Interviewer: The target is an SCP2 domain-containing protein from Bdellovibrionales. Its helical site mixes leucines and aromatic rings with charged side chains, so how does a binder cover the oily parts without stranding polar groups away from water?

The target sequence, possibly one domain of the protein, is: MDNAVTLDFIKPLLAELSSAFLNFHRELLFSQAALVEKSEGRQYQPYELLNLSLNDERFVWLKNFSDLILKIDIITDDKENKPYDAQAIVTEIKNLITGQSSPDYNRAIKADTTLMLSLGEVRKALTKLETVLKNK

The starting design, an 88-residue minibinder, is: MDFKNVLKKIVRKILEESDLSEDLEEALDDFSDLVDKGENWDDYTKEDFEEMKDLLKKIIREYEDFPKDLKSIVYQTRIFLDFLLELK

Backbone model:
């Protein structure tokens, strides 16, 4: 095996992290939607939830999650192997999932304890990646 | 606002940008045609949603100077289509 296969170990781990983070983001989105539905006393159809997620101020904080997932996907799909900073990605995700400067995130995570399962998968993928990064 | 109109609104937002490549316009046309197959989310098959997701992924990759806000909108739409696939 040549060095190119060895160097690919980071990108597969980033892809695993992105997948776990995407699932967590999706659950967080629908958890936020449930809070909005409860506060308004109605249920929204899927297309209404899409419109809210794109345009409603109560969902704007979730944009930070989707933007970071997109950033990771660009890195993992990059066939030209442009330089990237995996440790910076780890730091950005840790900042988001610890709720730094996000009262809306903290409210959502407290309101829906089922989020702990998908958050746990994100933490597991983060630890796996961090271990590899520190051993390099 | 119905499901079809939400998706078409996204296409219109992207088309309002200048400097779209021919490949990007083709992908947008393909997405719009796929959306036109139905009226409500129940009118679409699982395969239709998979194709919509693939086209949105292509749009994100092909748009060289994609404005950050539009990229976020397209990506959020792709995530939501992934959810709709699980409902099918």
């Amino acid at each position: 095996m040549d060095n190119a296969v060895t160097l690919d170990f980071i990108k597969p781990l980033l892809a695993e992290l992105s997948s776990a983070f995407l699932n967590f983001h999706r659950e967080l989105l629908f958890s936020q939607a449930a809070l909005v539905e409860k506060s308004e006393g109605r249920q929204y159809q899927p297309y209404e939830l899409l419109n809210l997620s794109l345009n409603d101020e109560r969902f704007v904080w979730l944009k930070n999650f989707s933007d970071l997932i997109l950033k990771i996907d660009i890195i993992t799909d990059d066939k030209e192997n442009k330089p990237y900073d995996a440790q910076a990605i780890v730091t950005e995700i840790k900042n988001l999932i610890t709720g730094q400067s996000s009262p809306d995130y903290n409210r959502a995570i407290k309101a829906d304890t089922t989020l702990m399962l998908s958050l746990g998968e994100v933490r597991k993928a983060l630890t796996k990646l961090e271990t590899v990064l520190k051993n390099k | 606002m119905d499901f079809k109109n939400v998706l078409k609104k996204i296409v219109r937002k992207i088309l309002e940008e200048s400097d779209l490549s021919e490949d990007l316009e083709e992908a947008l046309d393909d997405f719009s045609d796929l959306v036109d197959k139905g009226e409500n989310w129940d009118d679409y098959t699982k395969e239709d949603f998979e194709e919509m997701k693939d086209l949105l992924k292509k749009i994100i990759r092909e748009y060289e100077d994609f404005p950050k806000d539009l990229k976020s909108i397209v990506y959020q739409t792709r995530i939501f289509l992934d959810f709709l696939l699980e409902l099918k």

Designer: It approaches mainly through helix 4, helped by helices 1 and 3. Every structure and every effect on binding discussed here is computed, not measured. Replacements are always in the binder, and the residues they touch are the target's.

Interviewer: Take Ile73Leu, Thr77Val and Glu86Gly on helix 4. Ile73 rests on target Leu54, Thr77 grazes Leu50 and Leu54, and Glu86 forms a salt bridge with Arg26.

Designer: The modelled interaction is about unchanged, so the start remains the working design. Leu73 and Val77 both meet Leu54, while glycine gives up the salt bridge. Gains and losses may cancel.

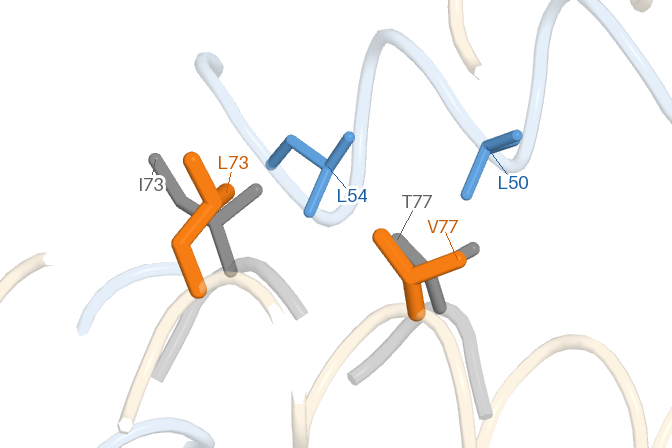
Thr77Val and Ile73Leu near target Leu50 and Leu54, with old side chains gray, new ones orange and target residues blue. Dashes in these pictures mark polar contacts in a single prediction; the description keeps to bonds found in a majority of the models.

Interviewer: What about Leu84Tyr, where the leucine lies against target Pro46?

Designer: It is predicted to weaken binding and is dropped. The model cannot place this variant reliably, so crowding by the larger, more polar ring is only a guess.

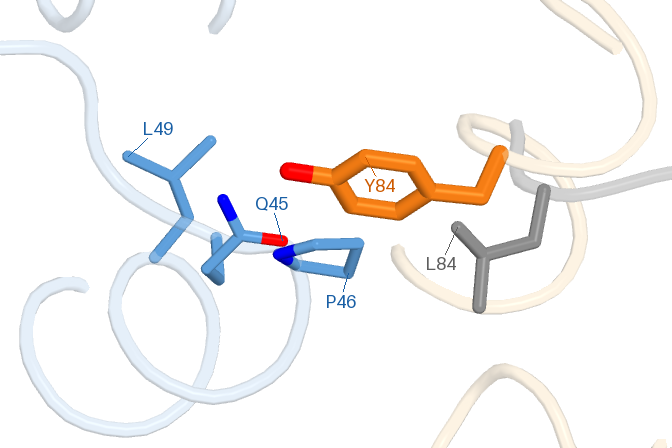
Leu84Tyr beside target Gln45, Pro46 and Leu49.

Interviewer: Consider Asp2Asn, Val6Met and Phe83Asn. Asp2 brushes target Tyr47, Val6 on helix 1 touches Leu50, and Phe83 meets Phe30.

Designer: The modelled interface improves, and this becomes the working design. Asn2 still only brushes Tyr47, Met6 reaches Asn51 as well as Leu50, and Asn83 touches Arg26 and Phe30. Methionine's reach and a polar group near arginine may both help, but their shares are unknown.

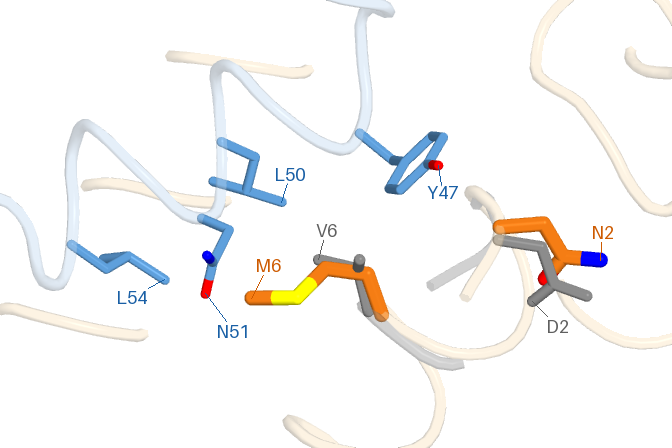
Val6Met and Asp2Asn with target Tyr47, Leu50, Asn51 and Leu54.

Interviewer: And Lys68Ile, Lys71Arg and Ser72Arg on helix 4? Lys68 has no lasting partner, Lys71 lies on target Leu70, and Ser72 hydrogen-bonds to Asp67.

Designer: The modelled interaction gets weaker, so the variant is set aside. Ile68 finds no partner and Arg71 stays on Leu70. Arg72 pairs with Asp67 but sits near the like charge of Lys63, and binder Ile79 and Glu86 lose contacts. No single cause stands out.

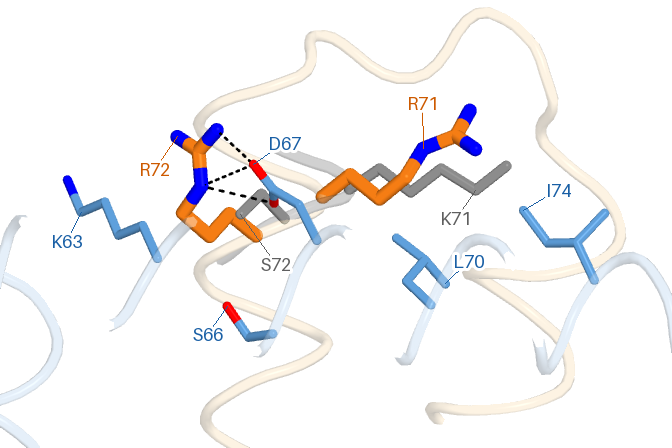
Ser72Arg and Lys71Arg near target Lys63, Ser66, Asp67, Leu70 and Ile74.

Interviewer: How about Phe3Gln, Phe80Tyr and Asn83Ile? Phe3 touches target Tyr47, Phe80 sits among Pro46, Leu49 and Leu50, and Asn83 meets Arg26 and Phe30.

Designer: This variant is less likely to bind, by the model, and is not kept. Its placement is uncertain. Losing the ring at 3 or pushing a hydroxyl among leucines could be costly.

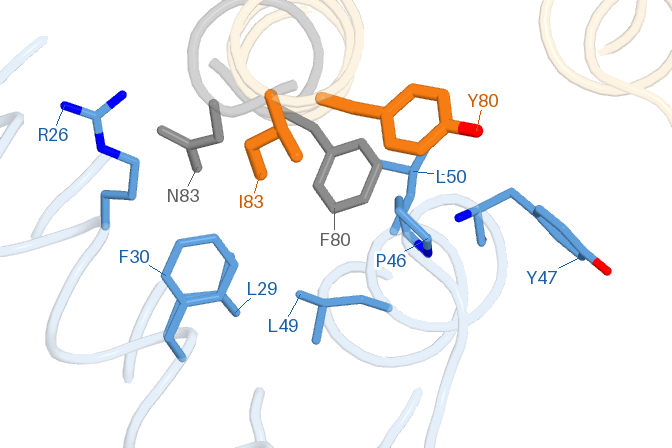
Phe80Tyr and Asn83Ile amid target Arg26, Phe30, Pro46, Leu49 and Leu50.

Interviewer: Then Lys71His, Gln76Asn and Leu84Ile. The old residues touch, in order, target Leu70, Leu54 with Lys63, and Pro46.

Designer: The modelled interface deteriorates sharply, and the working design stands. No dependable arrangement emerges. Each replacement shortens or reshapes a contacting side chain, which might spoil the fit.

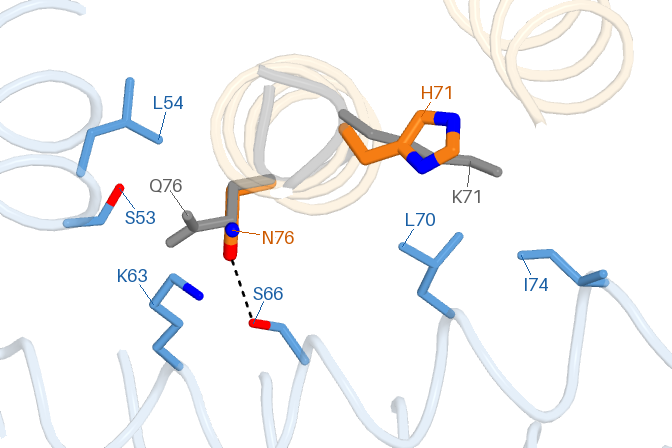
Gln76Asn and Lys71His near target Leu54, Lys63, Ser66 and Leu70.

Interviewer: What of Ser72Arg with Tyr75Leu and Gln76Ile? Ser72 bonds to target Asp67, and Gln76 touches Leu54 and Lys63. Tyr75 covers Ser66, Ile69 and Leu70 and hydrogen-bonds to Asp73.

Designer: The combination is predicted to be advantageous and is carried forward. Arg72 lies along Lys63 and Ser66, Leu75 covers the same patch without the hydrogen bond, and Ile76 meets Leu54. Binder Phe80 shifts from Pro46 toward Leu29 and Phe30. Aliphatic side chains plausibly suit this leucine-rich surface, though none is tested alone.

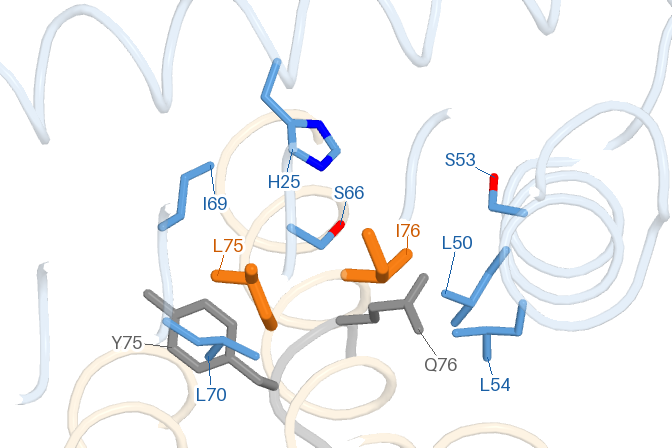
Tyr75Leu and Gln76Ile against target Leu54, Ser66, Ile69 and Leu70.

Interviewer: Now Phe3Thr, Arg61Ile and Ile79Lys. Phe3 just grazes target Tyr47 here, Arg61 on helix 3 forms a salt bridge with Asp77, and Ile79 nestles against Leu22, His25 and Arg26.

Designer: They are predicted to be highly damaging and are discarded. The model finds no convincing placement. I suspect lysine, which would bring positive charge against a leucine and near an arginine, but the other replacements may contribute.

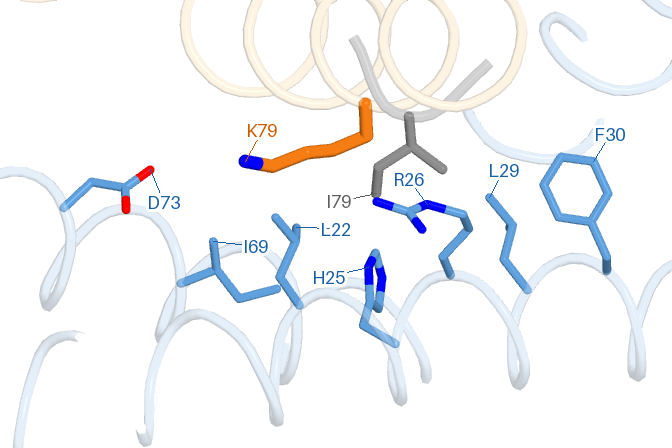
Ile79Lys near target Leu22, His25, Arg26 and Leu29.

Interviewer: What happens with Arg61Lys, Lys71Met and Arg72Leu? Arg61 pairs with target Asp77, Lys71 touches Leu70, and Arg72 runs along Lys63 and Ser66.

Designer: The modelled interaction gets weaker, so none is retained. Met71 keeps Leu70, and Leu72 touches Ser66, Asp67 and Leu70. Lys61 loses the salt bridge and approaches the target's Lys79, a repulsion that may explain part of the decline.

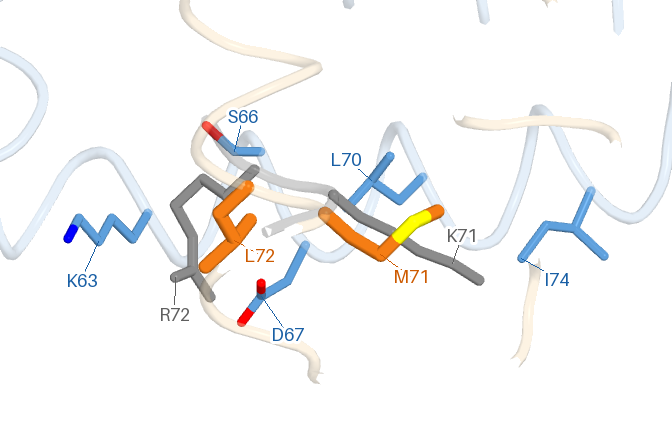
Arg72Leu and Lys71Met near target Lys63, Ser66, Asp67 and Leu70.

Interviewer: And Lys68Ile alone? In the present working design, Lys68 forms a salt bridge with target Asp67.

Designer: It is predicted to strengthen binding and joins the working design. Ile68 settles on Leu70, and covering that leucine probably outweighs an exposed ion pair. The same replacement finds no partner in the earlier variant, so its surroundings seem to matter.

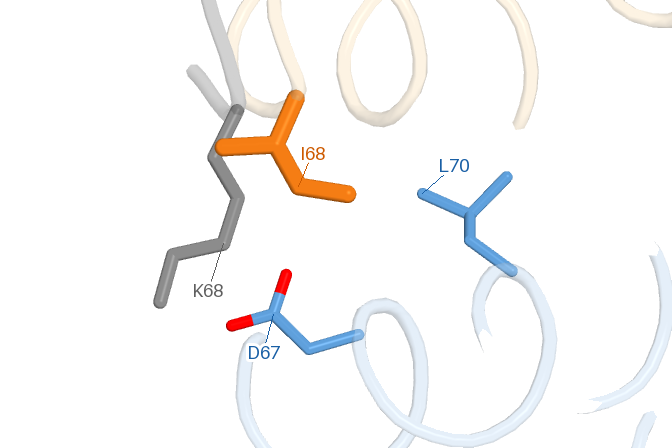
Lys68Ile with target Asp67 and Leu70.

Interviewer: Take Phe3Asp, Lys71Arg and Asn83Lys, where the old residues touch target Tyr47, Leu70 and Phe30 respectively.

Designer: By the model, this variant is far less likely to bind, and it is dropped. Those contacts persist and Arg71 adds Ile74, but binder Met1 lets go of Tyr47 and Ile68 leaves Leu70. New charges against aromatic rings at 3 and 83 may be poor matches.

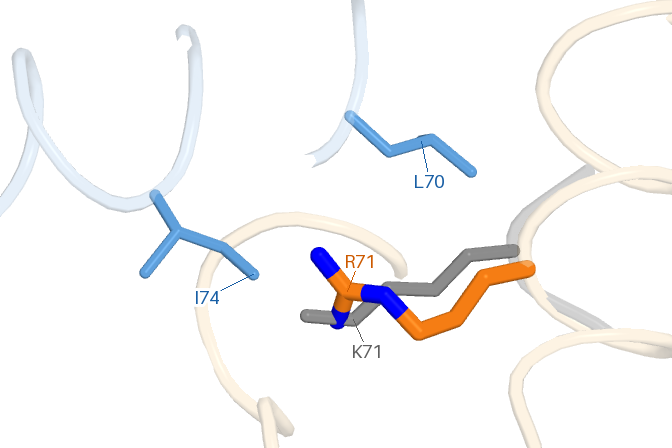
Lys71Arg beside target Leu70 and Ile74.

Interviewer: How do Phe3Ile, Arg61Lys and Leu84Ile fare? Phe3 rests on target Tyr47, Arg61 pairs with Asp77, and Leu84 meets Pro46.

Designer: The modelled interface deteriorates greatly, and they are left behind. Ile3 hardly reaches Tyr47, while Lys61 and Ile84 hold no lasting contact. These swaps look conservative, but similar chemistry apparently cannot substitute for shape and reach.

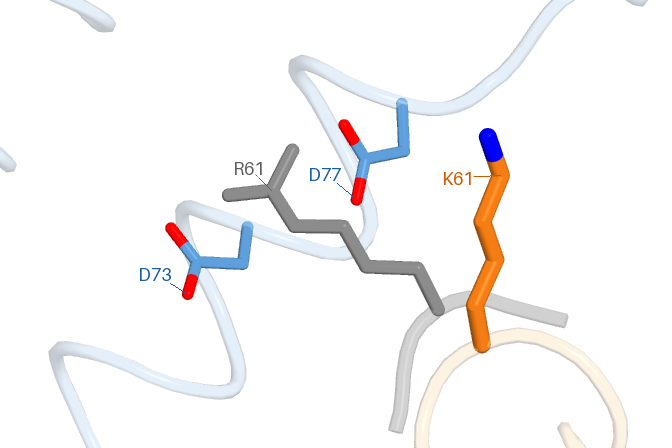
Arg61Lys near target Asp73 and Asp77.

Interviewer: Consider Arg61Leu, Phe80His and Asn83Gln. Arg61 has its bridge to target Asp77, and Asn83 touches Phe30. Phe80 sits among Leu29, Phe30, Leu49, Leu50 and Ser53.

Designer: The modelled interaction gets much stronger, making this the working design. Leu61 lies against Asp73, Ile74 and Asp77. His80 keeps most of the old ring's neighbors and hydrogen-bonds to Ser53. Gln83 stays on Phe30 and bonds to Arg26, which binder Asp82 now also touches, and binder Ile10 gains Leu50 and Leu54. Adding hydrogen bonds while preserving nonpolar contact is a likely benefit, though this variant cannot apportion credit.

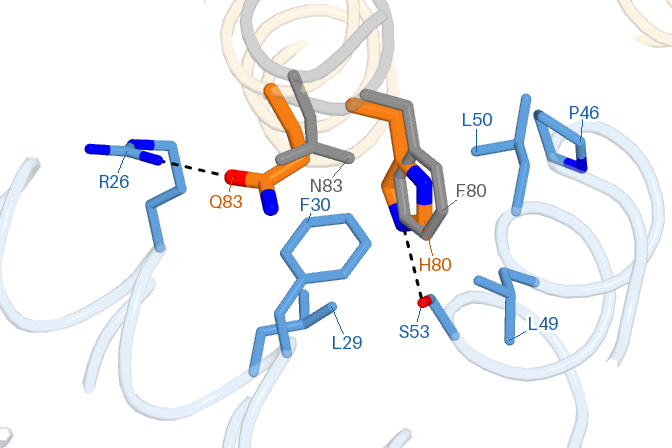
Phe80His and Asn83Gln among target Arg26, Phe30, Leu49, Leu50 and Ser53.

Interviewer: What about Arg72Leu, Leu75Met and Asp82Gly? Arg72 now pairs with target Asp67 besides touching Lys63 and Ser66. Leu75 covers Ser66, Ile69 and Leu70, and Asp82 pairs with Arg26.

Designer: They are predicted to weaken binding greatly and are not adopted. The binder's position becomes uncertain. The replacements remove partners for Asp67 and Arg26, and glycine may loosen the helix, so several causes are plausible.

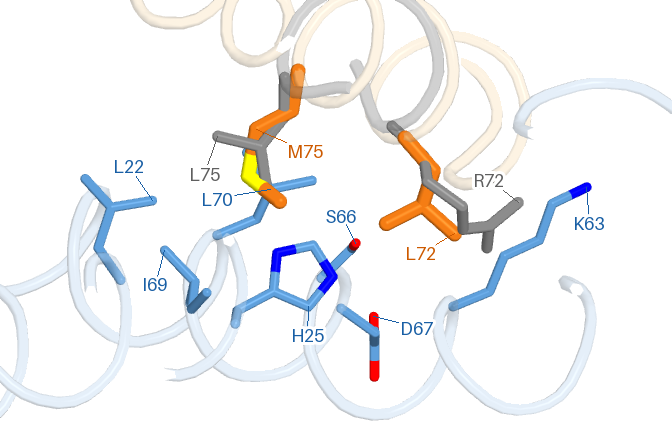
Arg72Leu and Leu75Met near target Lys63, Ser66, Asp67, Ile69 and Leu70.

Interviewer: And His80Phe alone? The histidine touches target Phe30, Leu49 and Leu50 and hydrogen-bonds to Ser53.

Designer: The reversal is predicted to be damaging, so histidine stays. Phenylalanine keeps those neighbors and adds Leu29, but cannot make the hydrogen bond, and binder Arg72 loses its bridge to Asp67. This isolates a contribution from histidine, probably through satisfying the serine hydroxyl.

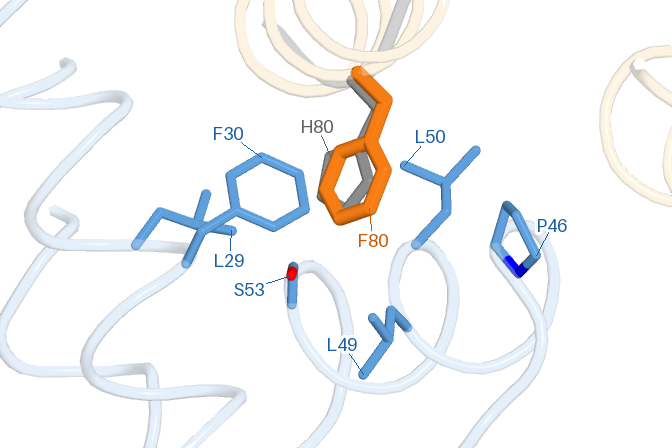
His80Phe among target Leu29, Phe30, Leu49, Leu50 and Ser53.

Interviewer: What does Glu64Pro do, in a binder loop that makes no sustained contact with the target?

Designer: It is predicted to be tolerated, with no clear gain, and is not kept. Proline also stays clear of the target, and the loop presumably accommodates its rigidity.

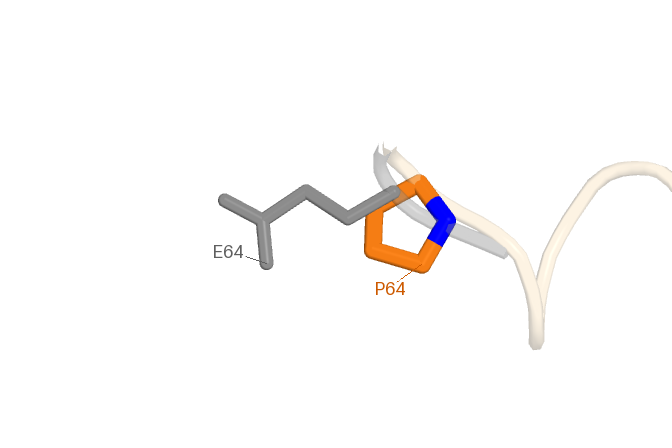
Glu64Pro, with no target residue close enough to be drawn.

Interviewer: How about His80Ile, at that ring bonded to target Ser53 among Phe30, Leu49 and Leu50?

Designer: The modelled interaction gets far weaker, and histidine is retained. Ile80 touches only Leu50, while binder Met6, Ile10 and Trp41 lose contacts. Isoleucine lacks both the hydrogen bond and the flat ring, which may explain why it costs more than phenylalanine.

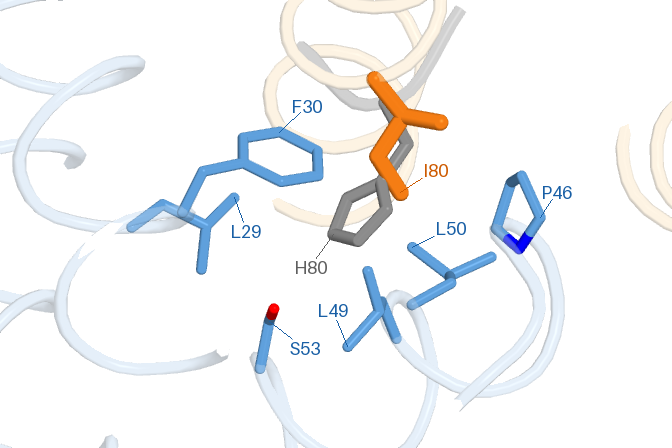
His80Ile among target Phe30, Leu49, Leu50 and Ser53.

Interviewer: And Arg12Ala on helix 1, where the arginine has no regular partner on the target?

Designer: The modelled interface is essentially unchanged, and the working design stays. Alanine makes no contact either, consistent with a position outside the interface.

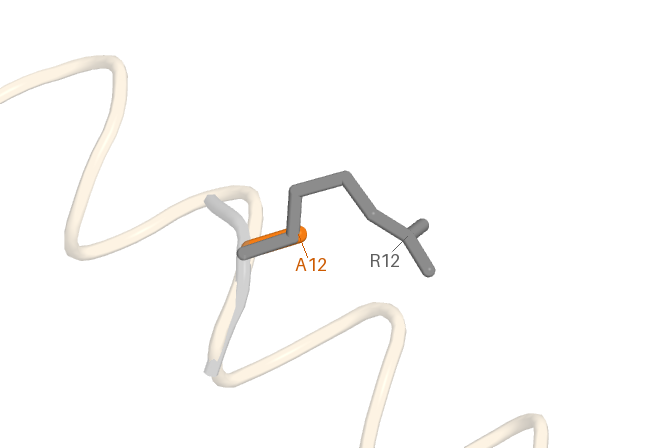
Arg12Ala, with no target residue near enough to be shown.

Interviewer: Which design comes out best overall?

Designer: The one carrying Asp2Asn, Val6Met, Arg61Leu, Lys68Ile, Ser72Arg, Tyr75Leu, Gln76Ile, Phe80His and Phe83Gln. It is far more likely to bind than the start, by the model, and its interface is confidently predicted.

Its sequence is: MNFKNMLKKIVRKILEESDLSEDLEEALDDFSDLVDKGENWDDYTKEDFEEMKDLLKKIILEYEDFPIDLKRIVLITRIHLDQLLELK

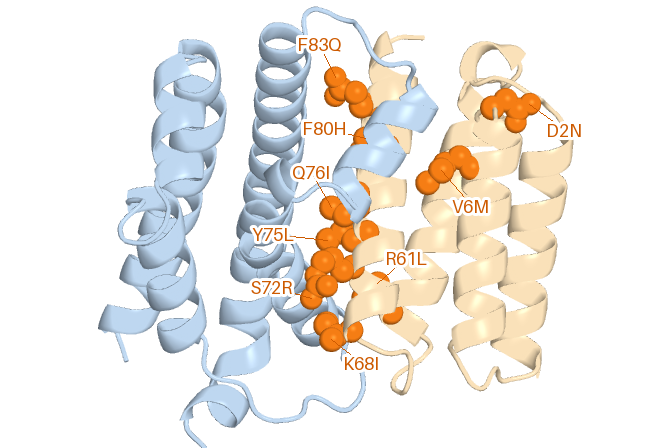
The whole final complex, with the target pale blue, the binder pale orange and side chains that differ from the start as orange spheres.

Interviewer: So what does this target want from a binder?

Designer: The predictions favor a largely aliphatic face on helix 4: Ile68 and Leu75 over target Leu70, Ile73 and Ile76 over Leu54, Ile79 against Leu22 and His25, and Leu84 on Pro46. Binder Leu61 extends this to target Ile74, while Phe3, Met6 and Ile10 cover the stretch from Tyr47 to Leu54.

They also favor well-placed polar groups. Position 80 does best with a compact ring that hydrogen-bonds to target Ser53. Binder Asp82 and Gln83 engage Arg26, and Arg72 pairs with Asp67. Single replacements support His80, Ile68 and Leu84, while evidence for the rest comes from combinations or contacts alone.

The predictions argue against isoleucine at 80 and tyrosine at 84. Less certainly, they discourage losing the ring at 3, putting lysine at 61, 79 or 83, and removing the charges at 72 and 82 together.